Student: The target is Cnidarian restricted protein from Clytia hemisphaerica: KSVELMTNTGVKVMTTTMAQAKVCKSAGQAVTYLMKRMYTLQRLANSTLSETSELGYEQLPEDETLAIQGFAICTLRNADGNLLTNAYLNHLMHSVCGQARFYLLNNKKWKVKLEEGRMR

The starting nanobody, numbered sequentially, is: QVKLEESGGGLVQAGRSLRLSCAASEHLFSLQEMGWFRQAPGKERESVAVINGIFGITSYADSVKGRFTISRDNAKKTLYLQMNSLKPEDTAVYYCAALRRGRVKYDSWGQGTQVTVSS

Co-folded model of the target and the binder:
């Protein structure tokens, strides 16, 4: 079953994904979790948030990345005590893409190993 | 490149109010986030208040909650900061800044406006 991640966005996730995202302790945990559930490792490794990329990466669907950020701002507790900004959330999301690239692009051997061990 | 121009700073006695304005050269809907920042002498620049351009969600630093209000007028392409119950600790240069979509740094900054609160 699916639910809207952020009201009036049309972006949906499984109800189990939403439930887990709501109990995350930080913006970083929630954003990372949502991205890993919504996109494959390969998709993340080839993606960026920017409208253009000098390195040829494709922009993640803007409606989806904006919904993730809206969710984080609206639902996260004041657990970390810091002002939760879109600049910070953009940084977190870029970092997830970078981590995906690190895992896949270190070398061909590591990339093949990841694909064999990756959840299907 | 969006141009940002602050106004409304000045010298004011503690307990009084000021309203800062920031005029932008383009529509605010093209900006993912706008905010007010401040830097006191010898201190690092800190976030004061931000407004999300898409959902209109506002957030404030703990030190200003209940006293400061960020708002915008999209027709006038202007961001505001209403500062009430000012304290000497609010003395700083205040900057308006804007974040384009997907960026991790505020790439557009105003020149800053001085706010000095005397006791």
């Amino acid at each position: 079953k699916s639910v809207e991640l952020m009201t009036n966005t049309g972006v949906k996730v499984m109800t189990t994904t939403m439930a887990q995202a709501k109990v995350c302790k930080s913006a970083g945990q929630a954003v990372t979790y949502l991205m890993k559930r919504m996109y494959t490792l390969q998709r993340l490794a080839n993606s960026t948030l920017s409208e253009t990329s000098e390195l040829g990466y494709e922009q993640l669907p803007e409606d989806e990345t904006l919904a993730i950020q809206g969710f984080a701002i609206c639902t996260l507790r004041n657990a970390d005590g810091n002002l939760l900004t879109n600049a910070y959330l953009n940084h977190l999301m870029h970092s997830v893409c970078g981590q995906a690239r690190f895992y896949l692009l270190n070398n061909k051997k590591w990339k093949v190993k990841l694909e064999e061990g990756r959840m299907r | 490149q969006v141009k940002l121009e602050e106004s409304g700073g000045g010298l004011v006695q503690a307990g009084r109010s000021l309203r800062l304005s920031c005029a932008a050269s383009e529509h605010l809907f093209s900006l993912q986030e706008m905010g007010w920042f401040r830097q006191a002498p010898g201190k690092e620049r800190e976030s004061v208040a931000v407004i999300n351009g898409i959902f209109g969600i506002t957030s404030y630093a703990d030190s200003v909650k209940g006293r400061f209000t960020i708002s915008r007028d999209n027709a006038k392409k202007t961001l505001y900061l209403q500062m009430n119950s000012l304290k000497p600790e609010d003395t700083a240069v205040y900057y308006c800044a804007a974040l384009r979509r997907g960026r991790v740094k505020y790439d557009s900054w105003g020149q800053g406006t001085q706010v000095t609160v005397s006791s």

Tutor: All structures and binding outcomes here are computed predictions, not measurements.

Student: Binder I57 rests against target I73 and C74, and binder L99 against target N86 and A87. Could I to T at position 57 with L to N at position 99 boost binding?

Tutor: No, predicted binding falls sharply, with no reliable placement. Both spots may need nonpolar bulk.

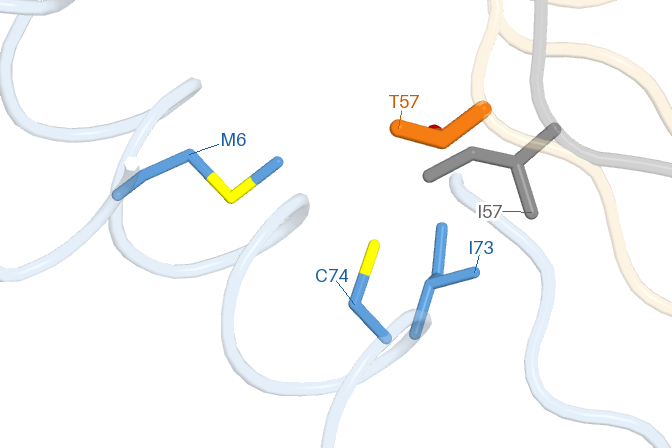
I to T at position 57 (old side chain gray, new orange), near target M6, I73 and C74 (blue). Here and below, any dashes link polar atoms that lie close in one sampled model; the text goes by what most predictions agree on, which may be fewer bonds.

Student: Binder Q32 hydrogen-bonds to target Q69 and N90, and binder R103's backbone to N90. Would Q to Y at position 32 with R to G at position 103 compromise the hold?

Tutor: Yes, probably severely. Tyrosine may disrupt glutamine's bonds, and glycine may loosen CDR3, the third binding loop.

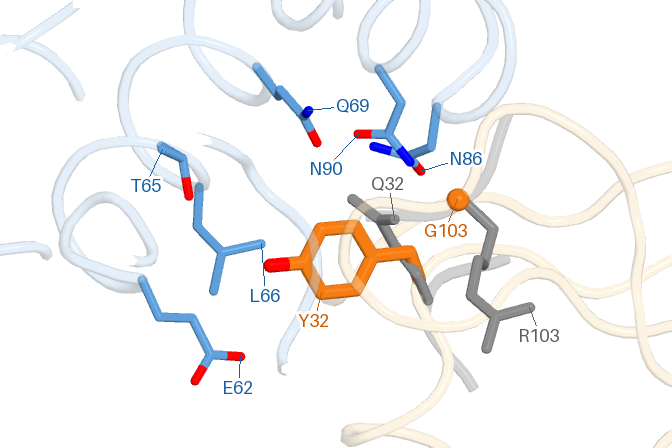
Q to Y at position 32 and R to G at position 103, near target Q69 and N90.

Student: Binder V50 touches target T85. Would V to H at position 50 with R to K at position 103 bind better or worse?

Tutor: Worse, in the prediction. Lysine keeps the charge, so bulkier, more polar histidine is the likelier culprit.

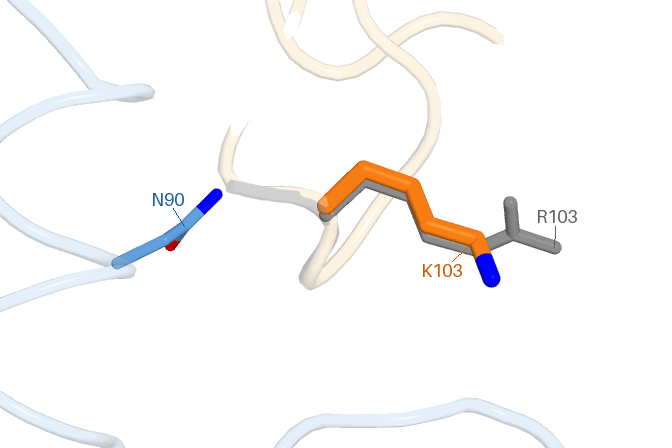
R to K at position 103, near target N90.

Student: Binder I54 leans on target L66. Could I to L at position 54 with V to R at position 50 raise affinity?

Tutor: No, expected affinity drops steeply. Long, charged arginine may not fit beside target T85.

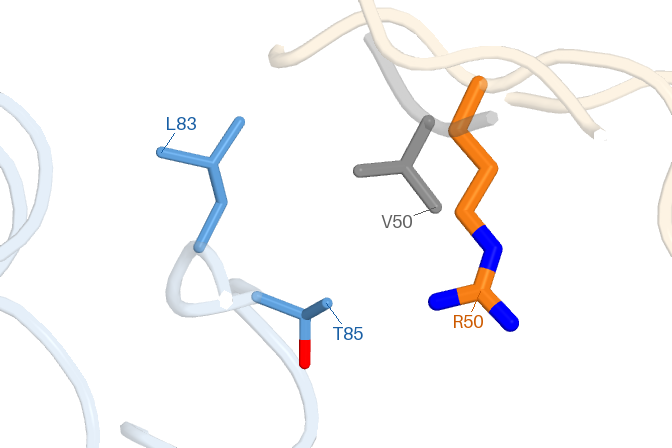
V to R at position 50, near target L83 and T85.

Student: Binder R101 forms a salt bridge with target E62. Would R to W at position 101 with Q to T at position 32 weaken the hold?

Tutor: Yes, likely by a lot. Tryptophan cannot pair charges, and threonine may not reach glutamine's partners.

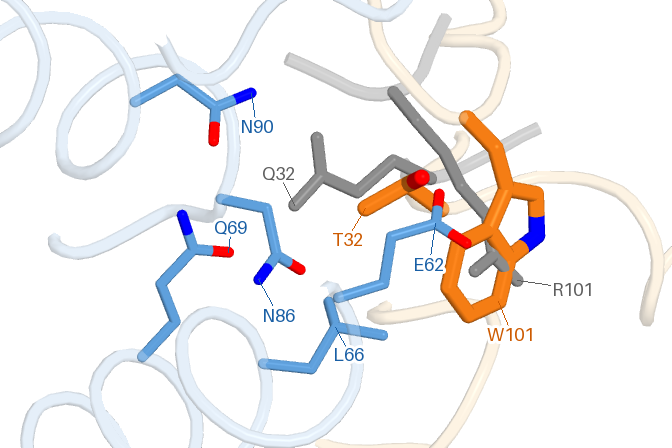
R to W at position 101 and Q to T at position 32, near target E62 and Q69.

Student: Binder F55 covers target M6, T9, L66 and G70. Is F to L at position 55 with V to W at position 50 better or worse?

Tutor: Far worse, as modelled. Tryptophan may overcrowd valine's spot.

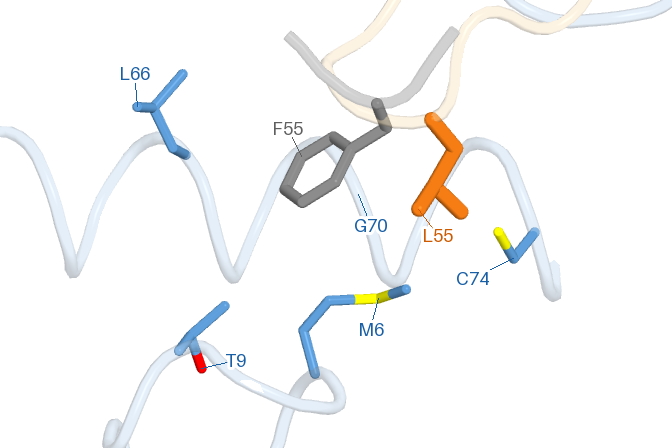
F to L at position 55, near target M6, T9 and G70.

Student: Binder V104 contacts target N90 and H91. Could V to L at position 104 with F to Q at position 55 boost binding?

Tutor: Yes, it likely does, and this mutant becomes the template for further replacements. L104 reaches target L49, S50 and H94, while Q55 only grazes target M6, T9 and G70. Leucine's extra reach may outweigh losing the ring.

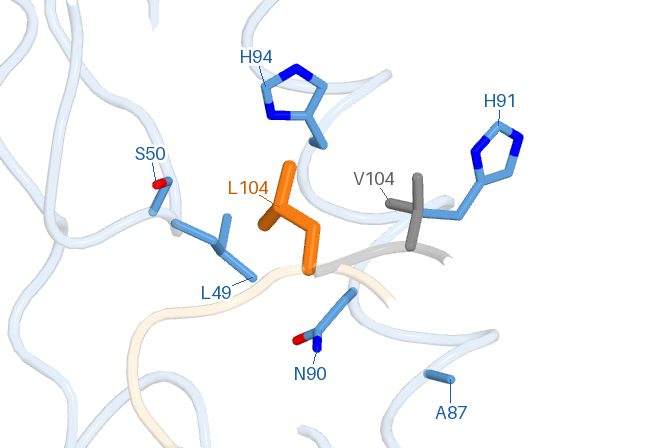
V to L at position 104, near target L49, S50 and H94.

Student: Binder S59 touches target L83 and hydrogen-bonds to target L84's backbone. Would S to W at position 59 with I to T at position 57 compromise the hold?

Tutor: Yes, probably badly. Tryptophan may clash, and threonine offers target I73 less nonpolar surface.

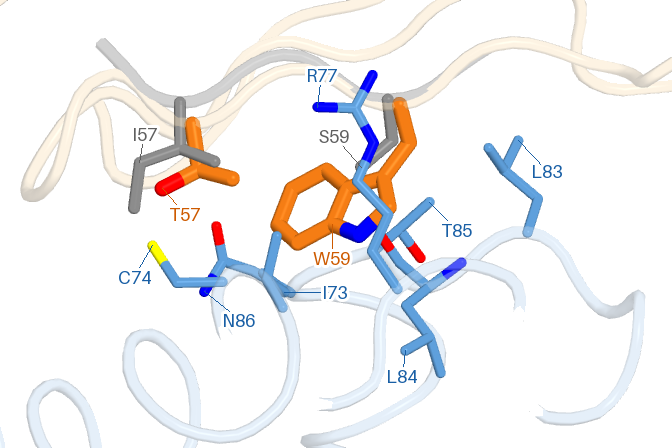
S to W at position 59 and I to T at position 57, overlaid on the template's pose near target I73 and L83.

Student: Binder E33 hydrogen-bonds to the target backbone at N86 and A87, and binder Y106 touches A87. How does E to D at position 33 with Y to K at position 106 compare?

Tutor: Predicted binding is far worse than the template's. Aspartate may fall short of that backbone, and lysine lacks tyrosine's flat packing face.

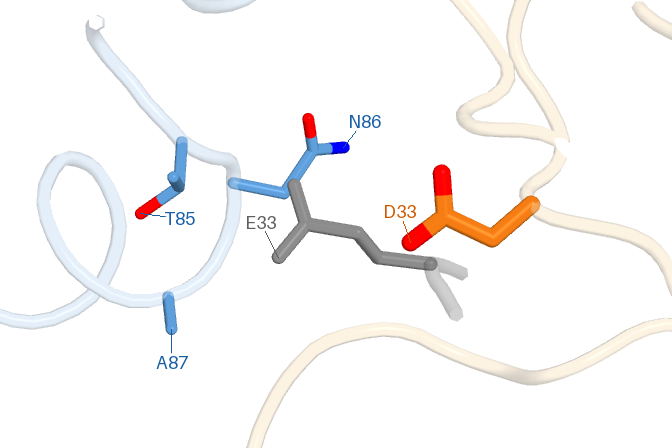
E to D at position 33, near target T85, N86 and A87.

Student: Binder G102 shares a backbone hydrogen bond with target E51. Could G to R at position 102, with Q to F at position 55 where contact is light, boost binding?

Tutor: Yes, predicted binding improves, making this mutant the template. R102 keeps that bond, adds others to the target backbone at L49 and L60, and lies against target E51, Q59 and E62. F55 packs closely again. Arginine plausibly suits this acidic patch, though either replacement may contribute.

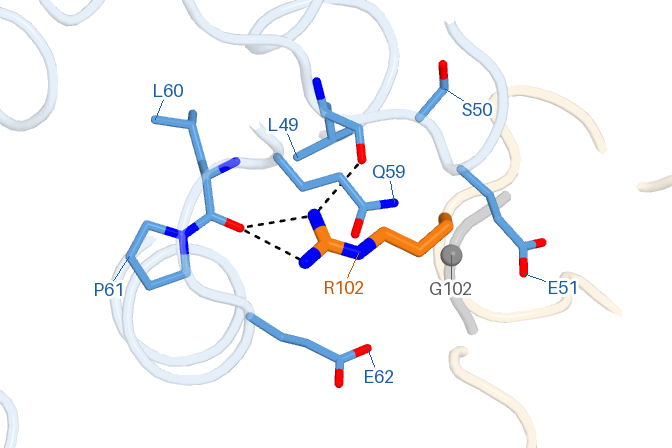
G to R at position 102, near target E51, Q59 and E62.

Student: Given those bonds, and binder R103's to target N90, would R to G at positions 102 and 103 loosen the hold?

Tutor: Yes, probably greatly. R102's side-chain contacts vanish, and adjacent glycines may leave the loop too flexible.

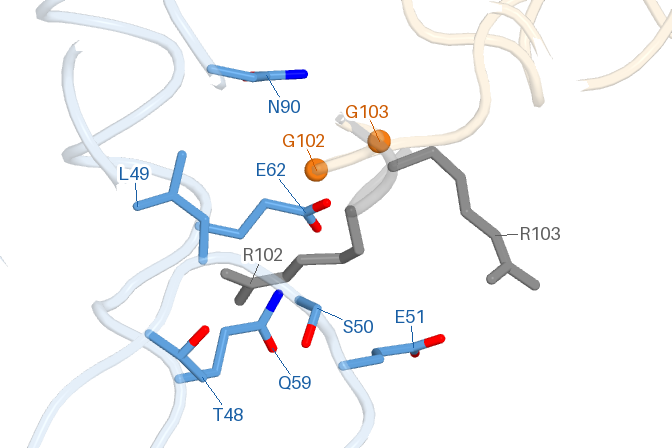
R to G at positions 102 and 103, near target E51 and N90.

Student: Binder V50 now touches target L83 and T85, and binder N52 hydrogen-bonds to target N86. Is V to T at position 50 with N to K at position 52 better or worse?

Tutor: Far worse, by prediction. Threonine may spoil nonpolar packing, and lysine may overshoot N86.

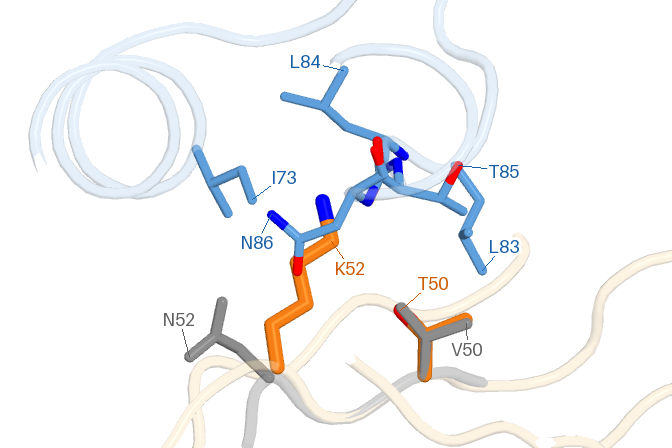
V to T at position 50 and N to K at position 52, overlaid on the template's pose near target T85 and N86.

Student: Binder N52 and L99 both meet target N86. Could N to Q at position 52 with L to S at position 99 raise affinity?

Tutor: No, expected affinity plunges. Longer glutamine may misplace the hydrogen bond, while serine offers little packing.

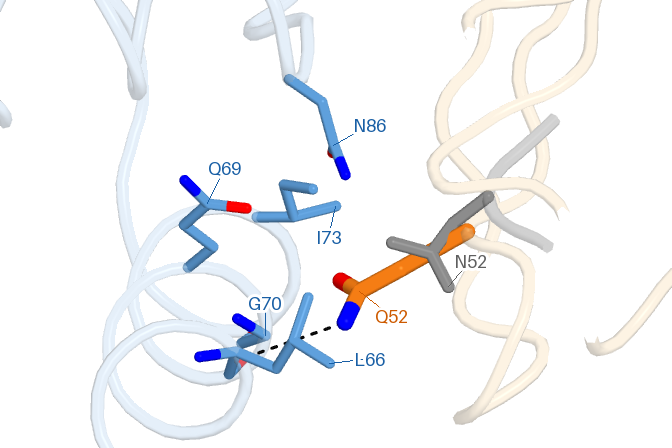
N to Q at position 52, near target Q69 and N86.

Student: Binder F55 covers target M6, and binder R102 meets the acidic patch. Would F to D at position 55 with R to N at position 102 compromise the hold?

Tutor: Yes, likely severely. Burying aspartate's charge may be costly, and asparagine lacks arginine's reach.

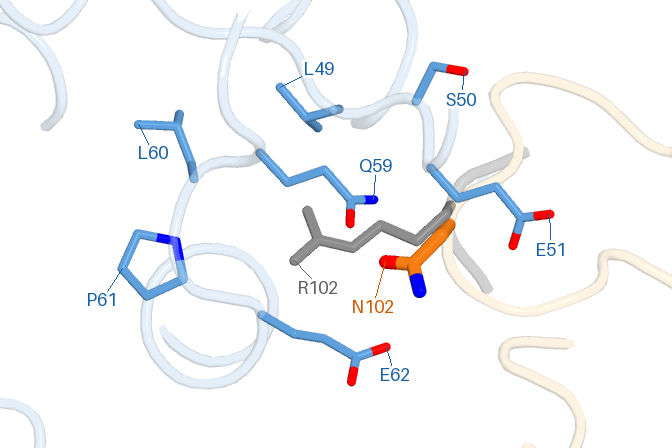
R to N at position 102, near target E51 and E62.

Student: Is L to D at position 99, beside target A87, with R to I at position 102, beside target E51, better or worse?

Tutor: Much worse, as computed. Aspartate probably packs poorly, and isoleucine's side chain cannot hydrogen-bond.

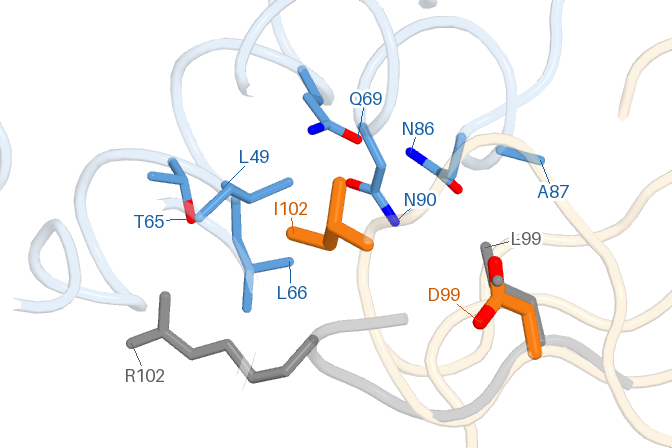
L to D at position 99 and R to I at position 102, overlaid on the template's pose near target L49 and N86.

Student: Binder E33 still bonds to target N86, and binder R101 to target E62. Could E to I at position 33 with R to F at position 101 boost binding?

Tutor: No, modelled binding is far weaker, perhaps because nonpolar side chains can make neither bond.

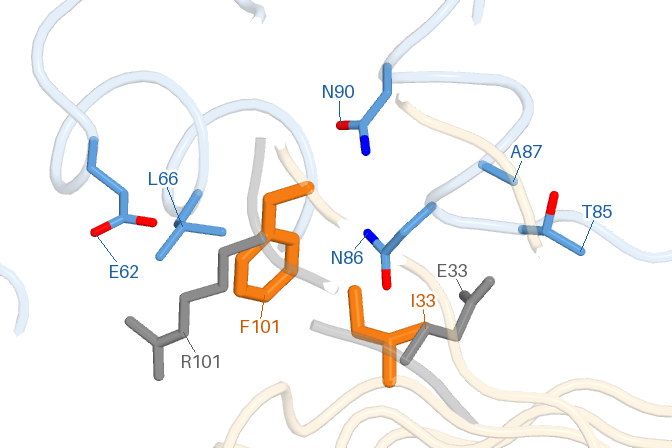
E to I at position 33 and R to F at position 101, near target N86 and E62.

Student: Binder G53 has no consistent target contact, and binder R103's backbone bonds to target N90. Would G to I at position 53 with R to S at position 103 weaken the hold?

Tutor: Unlikely; it probably tightens, and this mutant becomes the template. S103 keeps the backbone bond, and I53 finds no lasting partner. Binder R102 gains a salt bridge to target E62 but loses its backbone bond to target E51. These contacts don't clearly explain the gain.

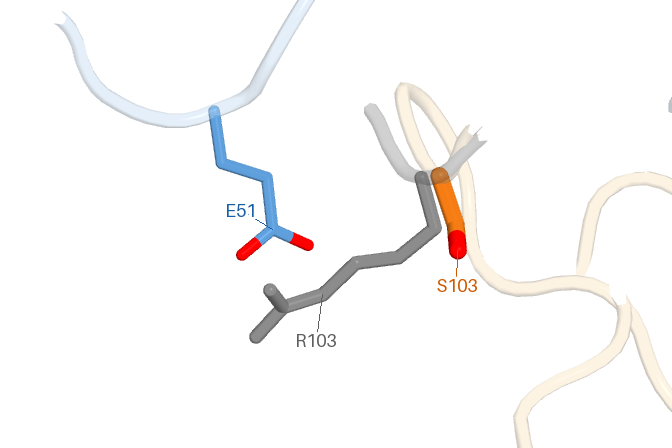
R to S at position 103, near target E51.

Student: Binder L104 now rests on target N90, H91 and H94. Is L to Y at position 104 with L to T at position 99 better or worse?

Tutor: Far worse, the prediction says. Tyrosine may be too large and threonine too small. Like the other weaker mutants, it has no reliable placement, so such reasons stay tentative.

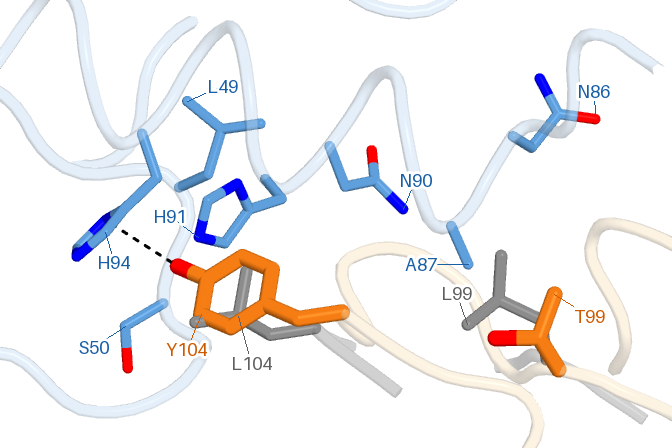
L to Y at position 104 and L to T at position 99, near target N86, H91 and H94.

Student: Which design comes out best?

Tutor: The one carrying I53, R102, S103 and L104, predicted to bind far better than the start: QVKLEESGGGLVQAGRSLRLSCAASEHLFSLQEMGWFRQAPGKERESVAVINIIFGITSYADSVKGRFTISRDNAKKTLYLQMNSLKPEDTAVYYCAALRRRSLKYDSWGQGTQVTVSS

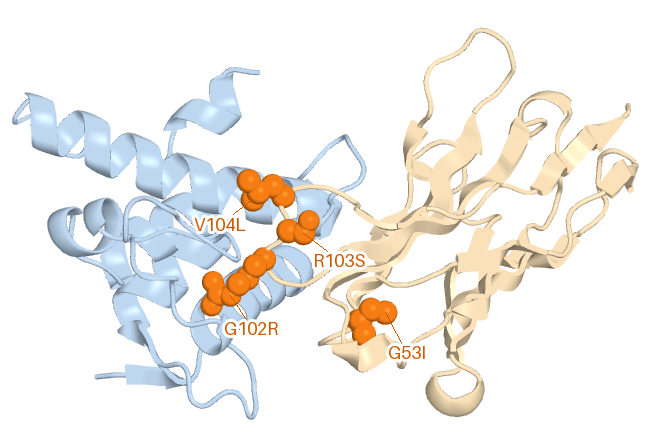
The final complex, target pale blue and binder pale orange, with changed side chains as orange spheres.

Student: What does this target want from a binder?

Tutor: The predictions favor polar Q32, E33 and N52 on the binder, bonding around target Q69, N86 and N90, and arginines at binder positions 100 to 102 facing target E51 and E62. They favor nonpolar packing from binder V50 on target L83 and T85, binder I54, F55 and I57 along the target helix from L66 to C74, and leucines at binder positions 99 and 104 along target N86 to H94. Binder position 103 bonds through its backbone and accepts serine.

They disfavor glycine at 103, bulky or polar residues at 50, small polar ones at 99, and aromatics at 101. Since the replacements come in pairs, each individual preference remains an inference.